The target is an RsiV family protein from Bacillus, possibly a single domain of it.

Target sequence: SVQTFNYDLAAKKRVTLDHVLNTKTKANKTRDYLYGYIKKHDDLFDQDVKKQEIILNNERPFFFTKNGIAVVFGQYDLGPYAAGIRDVFVSAS

Starting minibinder sequence: NIIEYLIKEASKGRNPRRLAEKGLKPEDVENFSLVVRKDGDGKTIIRLKLKFKDELLEQEVEV

All structures and binding effects here were computed, and only experiments could confirm them.

The first variant put glutamate in place of both Asn31, in the binder's first strand, and Lys51, in its second. Asn31 had rested against target Phe64, and Lys51 against target Thr65 and Lys66. The pair was expected to reduce affinity sharply. No reliable complex emerged, perhaps because a carboxylate suited the phenylalanine surface poorly.

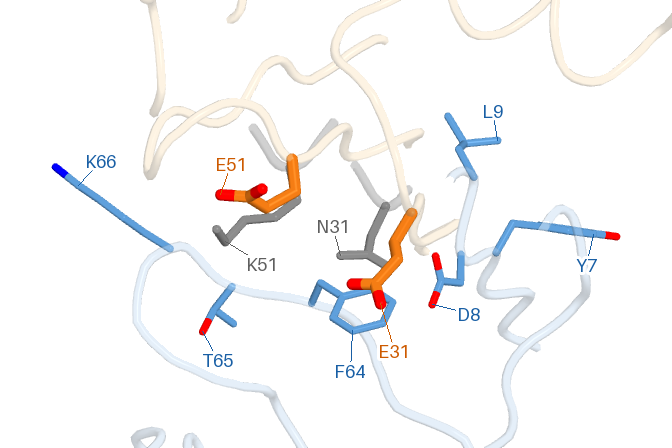
Glutamates 31 and 51 overlaid on the earlier pose near target Phe64, Thr65 and Lys66, with old side chains gray, new ones orange and target residues blue. Only one of the repeated predictions is pictured each time, with dashes for its possible hydrogen bonds; the text follows the consensus of the predictions, so the two can differ.

The next variant had proline in place of binder Lys38, whose backbone hydrogen-bonded to target Ser1, and arginine in place of Lys51. A reduction in affinity was expected. Pro38 traded that bond for packing on target Ile85, while Arg51 only grazed target residues 64–66 and Gly68. Either change could have been responsible.

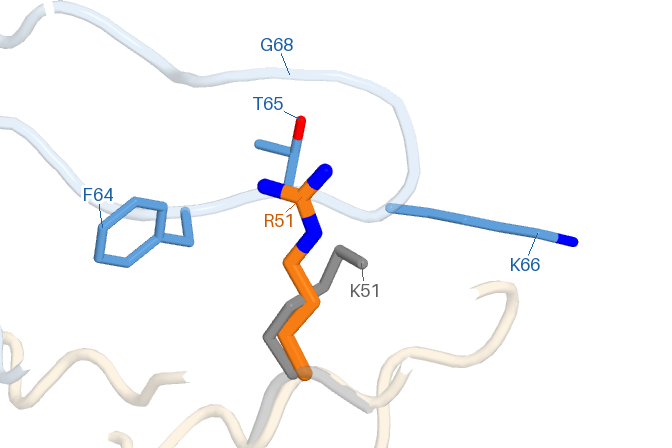
Arginine in place of Lys51, with target Phe64, Thr65, Lys66 and Gly68.

Arginine in place of binder Leu34 came with glutamate for Val35 and glycine for Leu56. In the first strand, Leu34 had packed and paired backbones with target Phe5, and Val35 had touched target Thr4 and Phe63; third-strand Leu56 had covered target Thr65 and Lys66. Affinity was expected to fall steeply, and the binding geometry became uncertain. Charges beside two aromatic rings were a plausible cause.

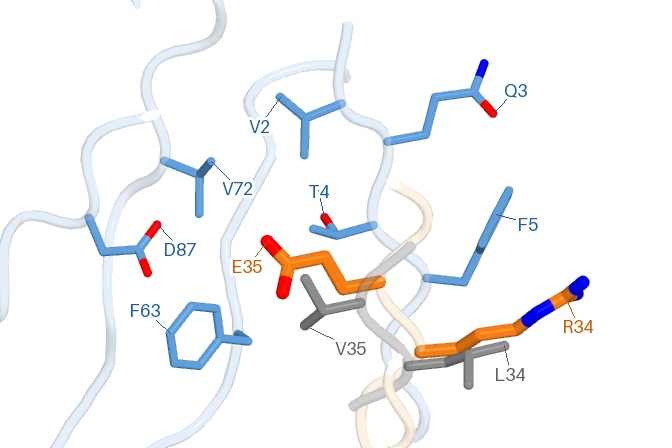
Arginine 34 and glutamate 35, with target Thr4, Phe5 and Phe63.

Tryptophan in place of binder Phe32, which paired with target Tyr7 and packed on it and Leu9, was combined with threonine for Leu34, glycine for Leu56 and arginine for Lys49, a second-strand neighbor of target Phe63. This too was expected to reduce affinity greatly. With no dependable pose, the four effects could not be separated.

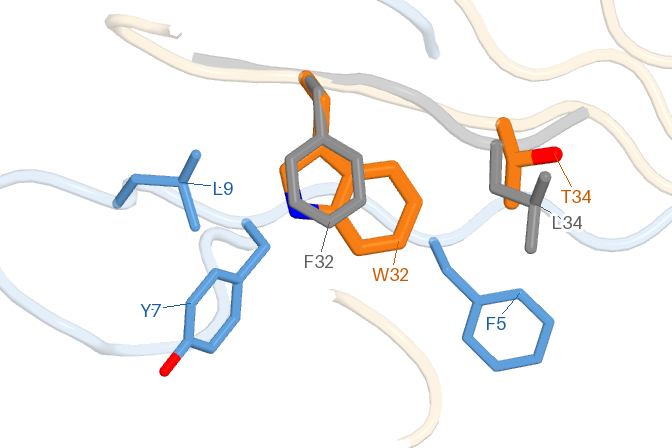
Tryptophan 32 and threonine 34, with target Phe5, Tyr7 and Leu9.

Binder Arg37 lay on target Val2 and Ile85 and formed a salt bridge with Asp87. Tryptophan in its place was tested with isoleucine for Val35, tyrosine for Leu56 and glutamine for Asp54, a loop residue skimming target Lys66. A large loss of affinity was expected. The model settled on no clear complex; added bulk and the missing charge may both have mattered.

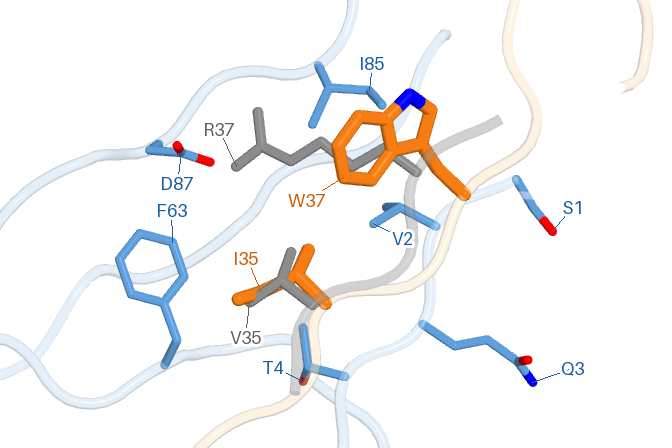
Isoleucine 35 and tryptophan 37, with target Val2, Phe63, Ile85 and Asp87.

Tyrosine in place of binder Asn31, beside target Phe64, was then paired with proline in place of Lys38, the partner of target Ser1. The variant was expected to enhance affinity and became the working design. Tyr31 spanned target Asp8, Val15 and Phe64, and Pro38 again met Ile85. Binder Lys51 also reached target Phe64, although Phe32 left target Leu9. The ring's broader coverage probably helped, but it was not tested alone.

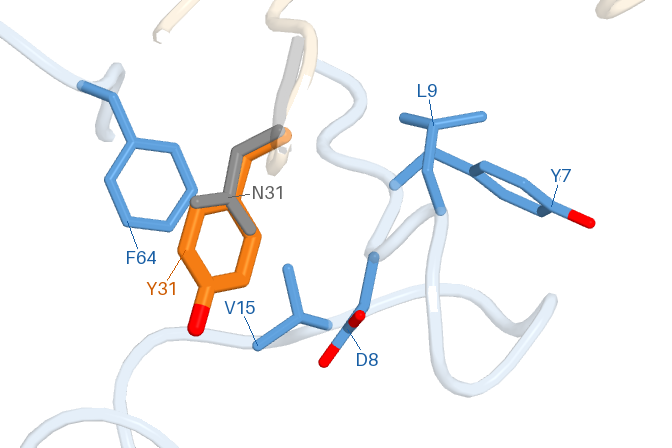
Tyrosine in place of Asn31, with target Asp8, Val15 and Phe64.

Leucine in place of binder Phe32, now resting on target Phe5 and Tyr7, accompanied arginine for Lys43, a second-strand residue without a steady target contact. Together they were expected to reduce affinity. Leu32 kept only the backbone bond to target Tyr7, and binder Ile7 lost target Leu9. Thinner packing may have been costly in this setting, though Arg43 could not be excluded.

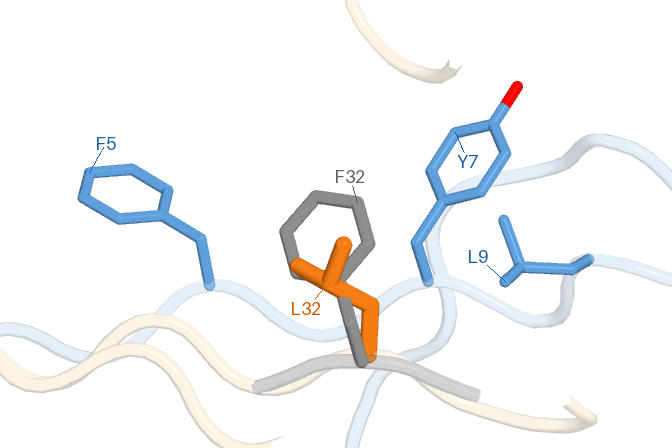
Leucine in place of Phe32, with target Phe5, Tyr7 and Leu9.

Phenylalanine in place of binder Tyr31, on target Asp8, Val15 and Phe64, came with glutamate for Asp54, at the edge of target Lys66. Though conservative, the substitutions were expected to reduce affinity greatly. Phe31 lost target Val15, binder Phe32 shifted from target Phe5 to Leu9, and Glu54 stayed peripheral. The hydroxyl may have mattered, but these small shifts hardly explained so large an effect.

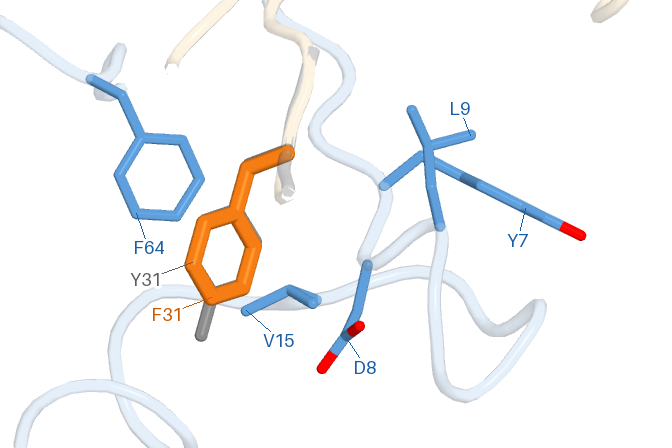
Phenylalanine in place of Tyr31, with target Asp8, Val15 and Phe64.

Binder Ser33, in the first strand, touched target Phe63 and hydrogen-bonded to Asn6 and the backbone of Phe64. Tyrosine in its place joined isoleucine for Phe32, tyrosine for Leu34 and histidine for Leu56. The expected result was a steep drop in affinity. No trustworthy pose remained, possibly because a ring could not fit where serine had made short polar contacts.

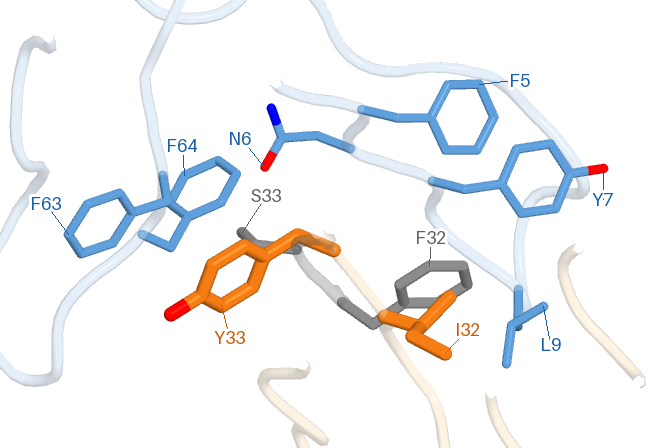
Isoleucine 32 and tyrosine 33, with target Asn6, Tyr7, Phe63 and Phe64.

Another variant placed glutamate at binder Tyr31, over target Phe64, lysine at Leu34, over target Phe5, and glycine at Glu55, a loop residue brushing target Lys66. It was expected to reduce affinity severely. The complex was again poorly defined, consistent with a penalty for putting charges against those rings.

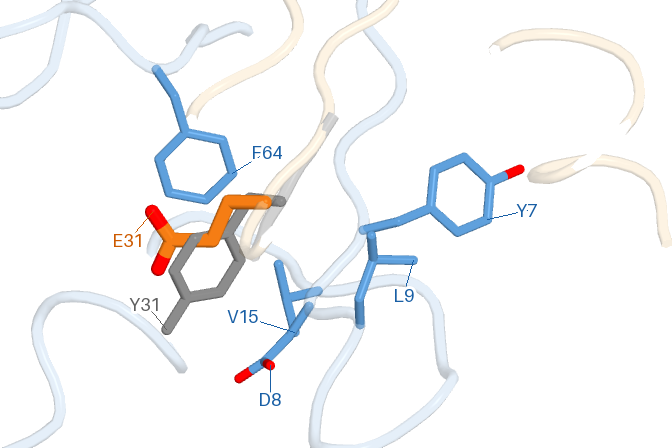
Glutamate in place of Tyr31, with target Asp8, Val15 and Phe64.

Tyrosine in place of binder Val35, between target Thr4 and Phe63, was tried with tryptophan for Phe32 and arginine for Pro38, the neighbor of target Ile85. Affinity was expected to decline. Tyr35 packed on target Val2, Phe63 and Val72 and hydrogen-bonded to Asp87, Trp32 added target Leu9, and the Arg38 backbone bonded to target Ser1 and Gln75. However, binder Ser33 lost target Phe63 and Phe64, and Ile7 lost target Leu9. The new contacts apparently did not repay that disturbance.

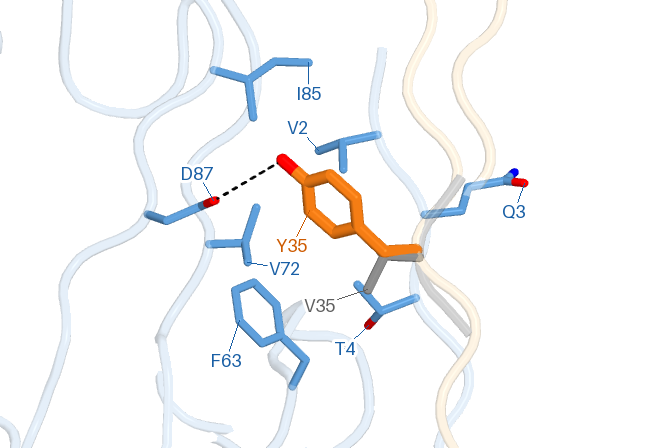
Tyrosine in place of Val35, with target Val2, Phe63, Val72 and Asp87.

Glutamate in place of binder Phe32 was combined with isoleucine for Leu34 and histidine for Val36, three residues whose backbones paired with target Tyr7, Phe5 and Gln3 respectively. A major reduction in affinity was expected. The pairing survived, and His36 added a bond to target Gln3. Yet Glu32 packed only on target Leu9, binder helix residues Ile3 and Ile7 lost target Tyr7 and Leu9, and Pro38 slid from target Ile85 to Ser1. The charge may have disrupted a nonpolar cluster.

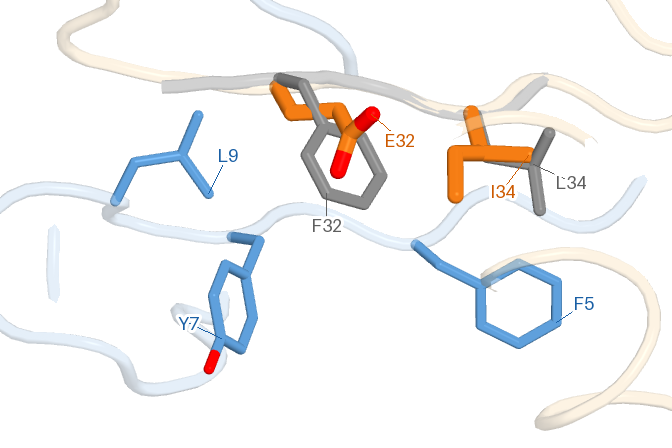
Glutamate 32 and isoleucine 34, with target Phe5, Tyr7 and Leu9.

Phenylalanine in place of binder Ser33, the partner of target Asn6 and Phe64, came with methionine for Phe32, tyrosine for Arg37 and valine for Leu56. The set was expected to reduce affinity drastically and gave no convincing pose. Crowding at position 33 was again a possible, unisolated cause.

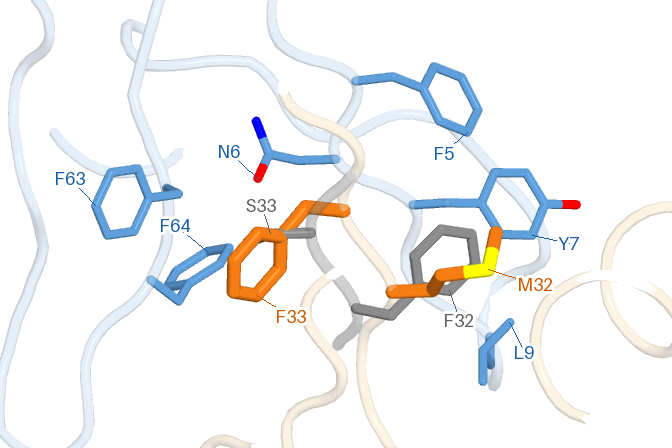
Methionine 32 and phenylalanine 33, with target Asn6, Tyr7, Phe63 and Phe64.

Tryptophan in place of binder Lys51 and phenylalanine in place of Leu56 changed two residues lying on target Thr65 and Lys66, the former also on Phe64. Affinity was expected to drop sharply. Trp51 lost target Phe64, Phe56 lost Lys66, and binder Phe32 moved from target Phe5 to Leu9. Rigid rings seemed to fit this polar loop poorly.

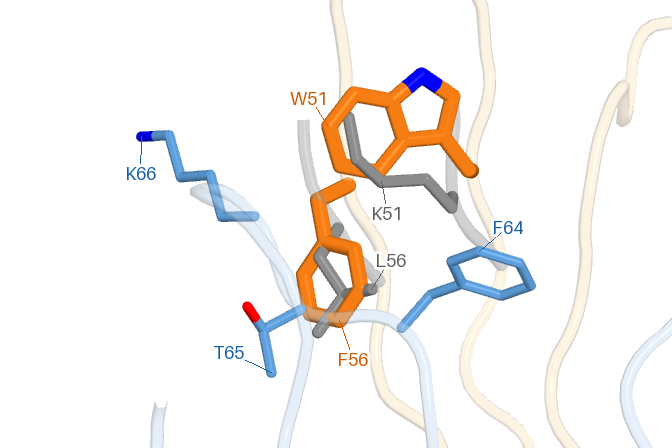
Tryptophan 51 and phenylalanine 56, with target Phe64, Thr65 and Lys66.

Leucine in place of binder Phe32 returned, with valine for Lys49, beside target Phe63, and alanine for Leu56, on the same target loop. This combination was expected to enhance affinity, and all three substitutions entered the working design. Leu32 again kept only its backbone bond, Val49 made little contact, and Ala56 retained target Thr65 and Lys66. Binder Arg47 gained a salt bridge to target Asp87, and Lys51 bonded to the target's Thr65 backbone. Smaller neighbors may have given these two room, offsetting any cost of Leu32.

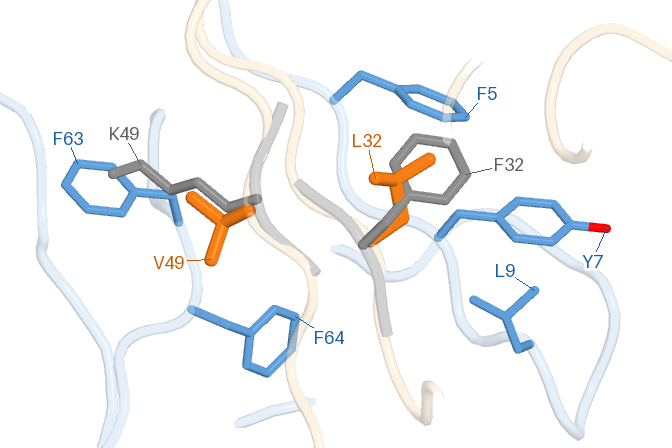
Leucine 32 and valine 49, with target Phe5, Tyr7, Phe63 and Phe64.

Isoleucine in place of binder Val36, paired with target Gln3, came with asparagine for Asp54, near target Lys66, and isoleucines for helical Ser11 and third-strand Leu57, neither in steady contact. The variant was expected to enhance affinity and became the working design. The substituted positions gained no contacts. Binder Lys51 packed on target Lys66 but lost its Thr65 bond, while binder Ile7 and Tyr31 lost target Leu9 and Val15 respectively. The contacts did not explain the gain; better packing within the binder was one possibility.

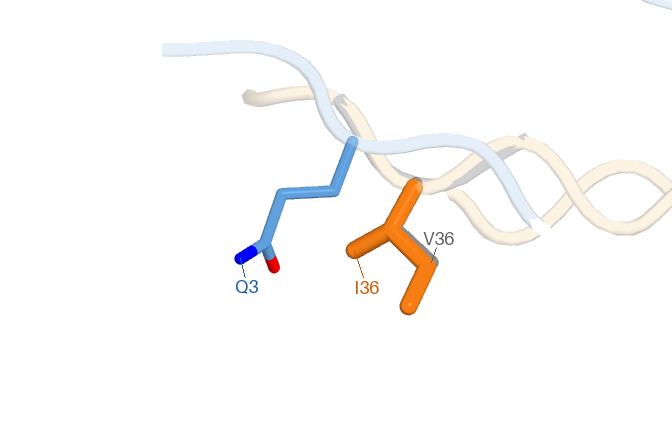
Isoleucine in place of Val36, with target Gln3.

Glutamine in place of binder Arg37, on target Val2 and Ile85, joined isoleucine for Glu30, glycine for Leu32 and proline for Leu34, which paired with target Leu9, Tyr7 and Phe5 respectively. A large reduction in affinity was expected. All four kept their partners, and binder Ile7 and Tyr31 gained contacts, but Ser33 lost target Phe63 and Phe64, and Ile3 lost target Tyr7. Flexible glycine and proline, which lacks an amide hydrogen, probably weakened the strand.

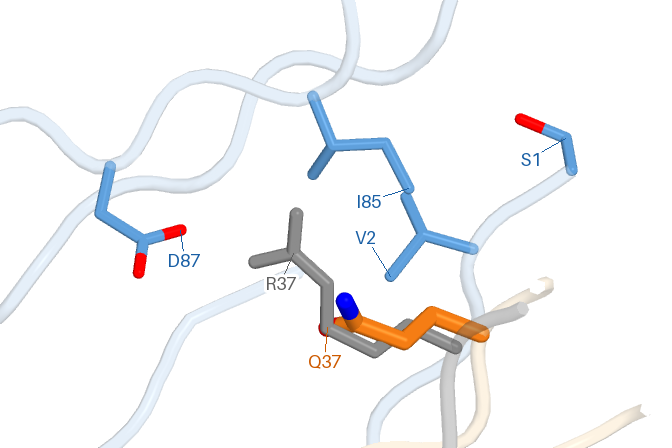
Glutamine in place of Arg37, with target Val2, Ile85 and Asp87.

The best design overall carried Ile11, Tyr31, Leu32, Ile36, Pro38, Val49, Asn54, Ala56 and Ile57. Its modelled interface was confident, and it was expected to bind far more tightly than the starting binder.

Final sequence: NIIEYLIKEAIKGRNPRRLAEKGLKPEDVEYLSLVIRPDGDGKTIIRLVLKFKNEAIEQEVEV

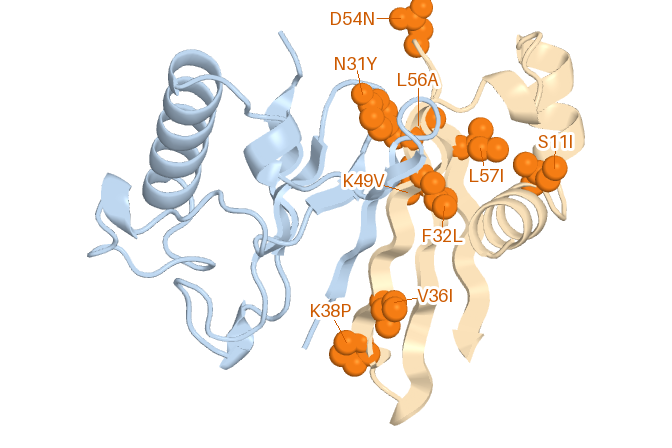
The final complex, with the target pale blue, the binder pale orange and side chains differing from the start as orange spheres.

The predictions favored a binder strand whose positions 30, 32, 34 and 36 paired with target Leu9, Tyr7, Phe5 and Gln3. Along it, they preferred tyrosine at 31 over target Phe64, a small hydrogen-bonding serine at 33, and nonpolar side chains at 32, 34, 35 and 36, with helical Ile3 covering target Phe5 and Tyr7. Binder Arg37 and Pro38 covered target Ile85, Arg47 and Glu55 complemented target Asp87 and Lys66, and flexible Lys51 with small Ala56 suited the target's 64–66 loop. Although substitutions were always tested in groups, the predictions argued against charges at binder positions 31, 32, 34 and 35, rings at 33, 35, 37, 51 and 56, and glycine or proline in the middle of the pairing strand.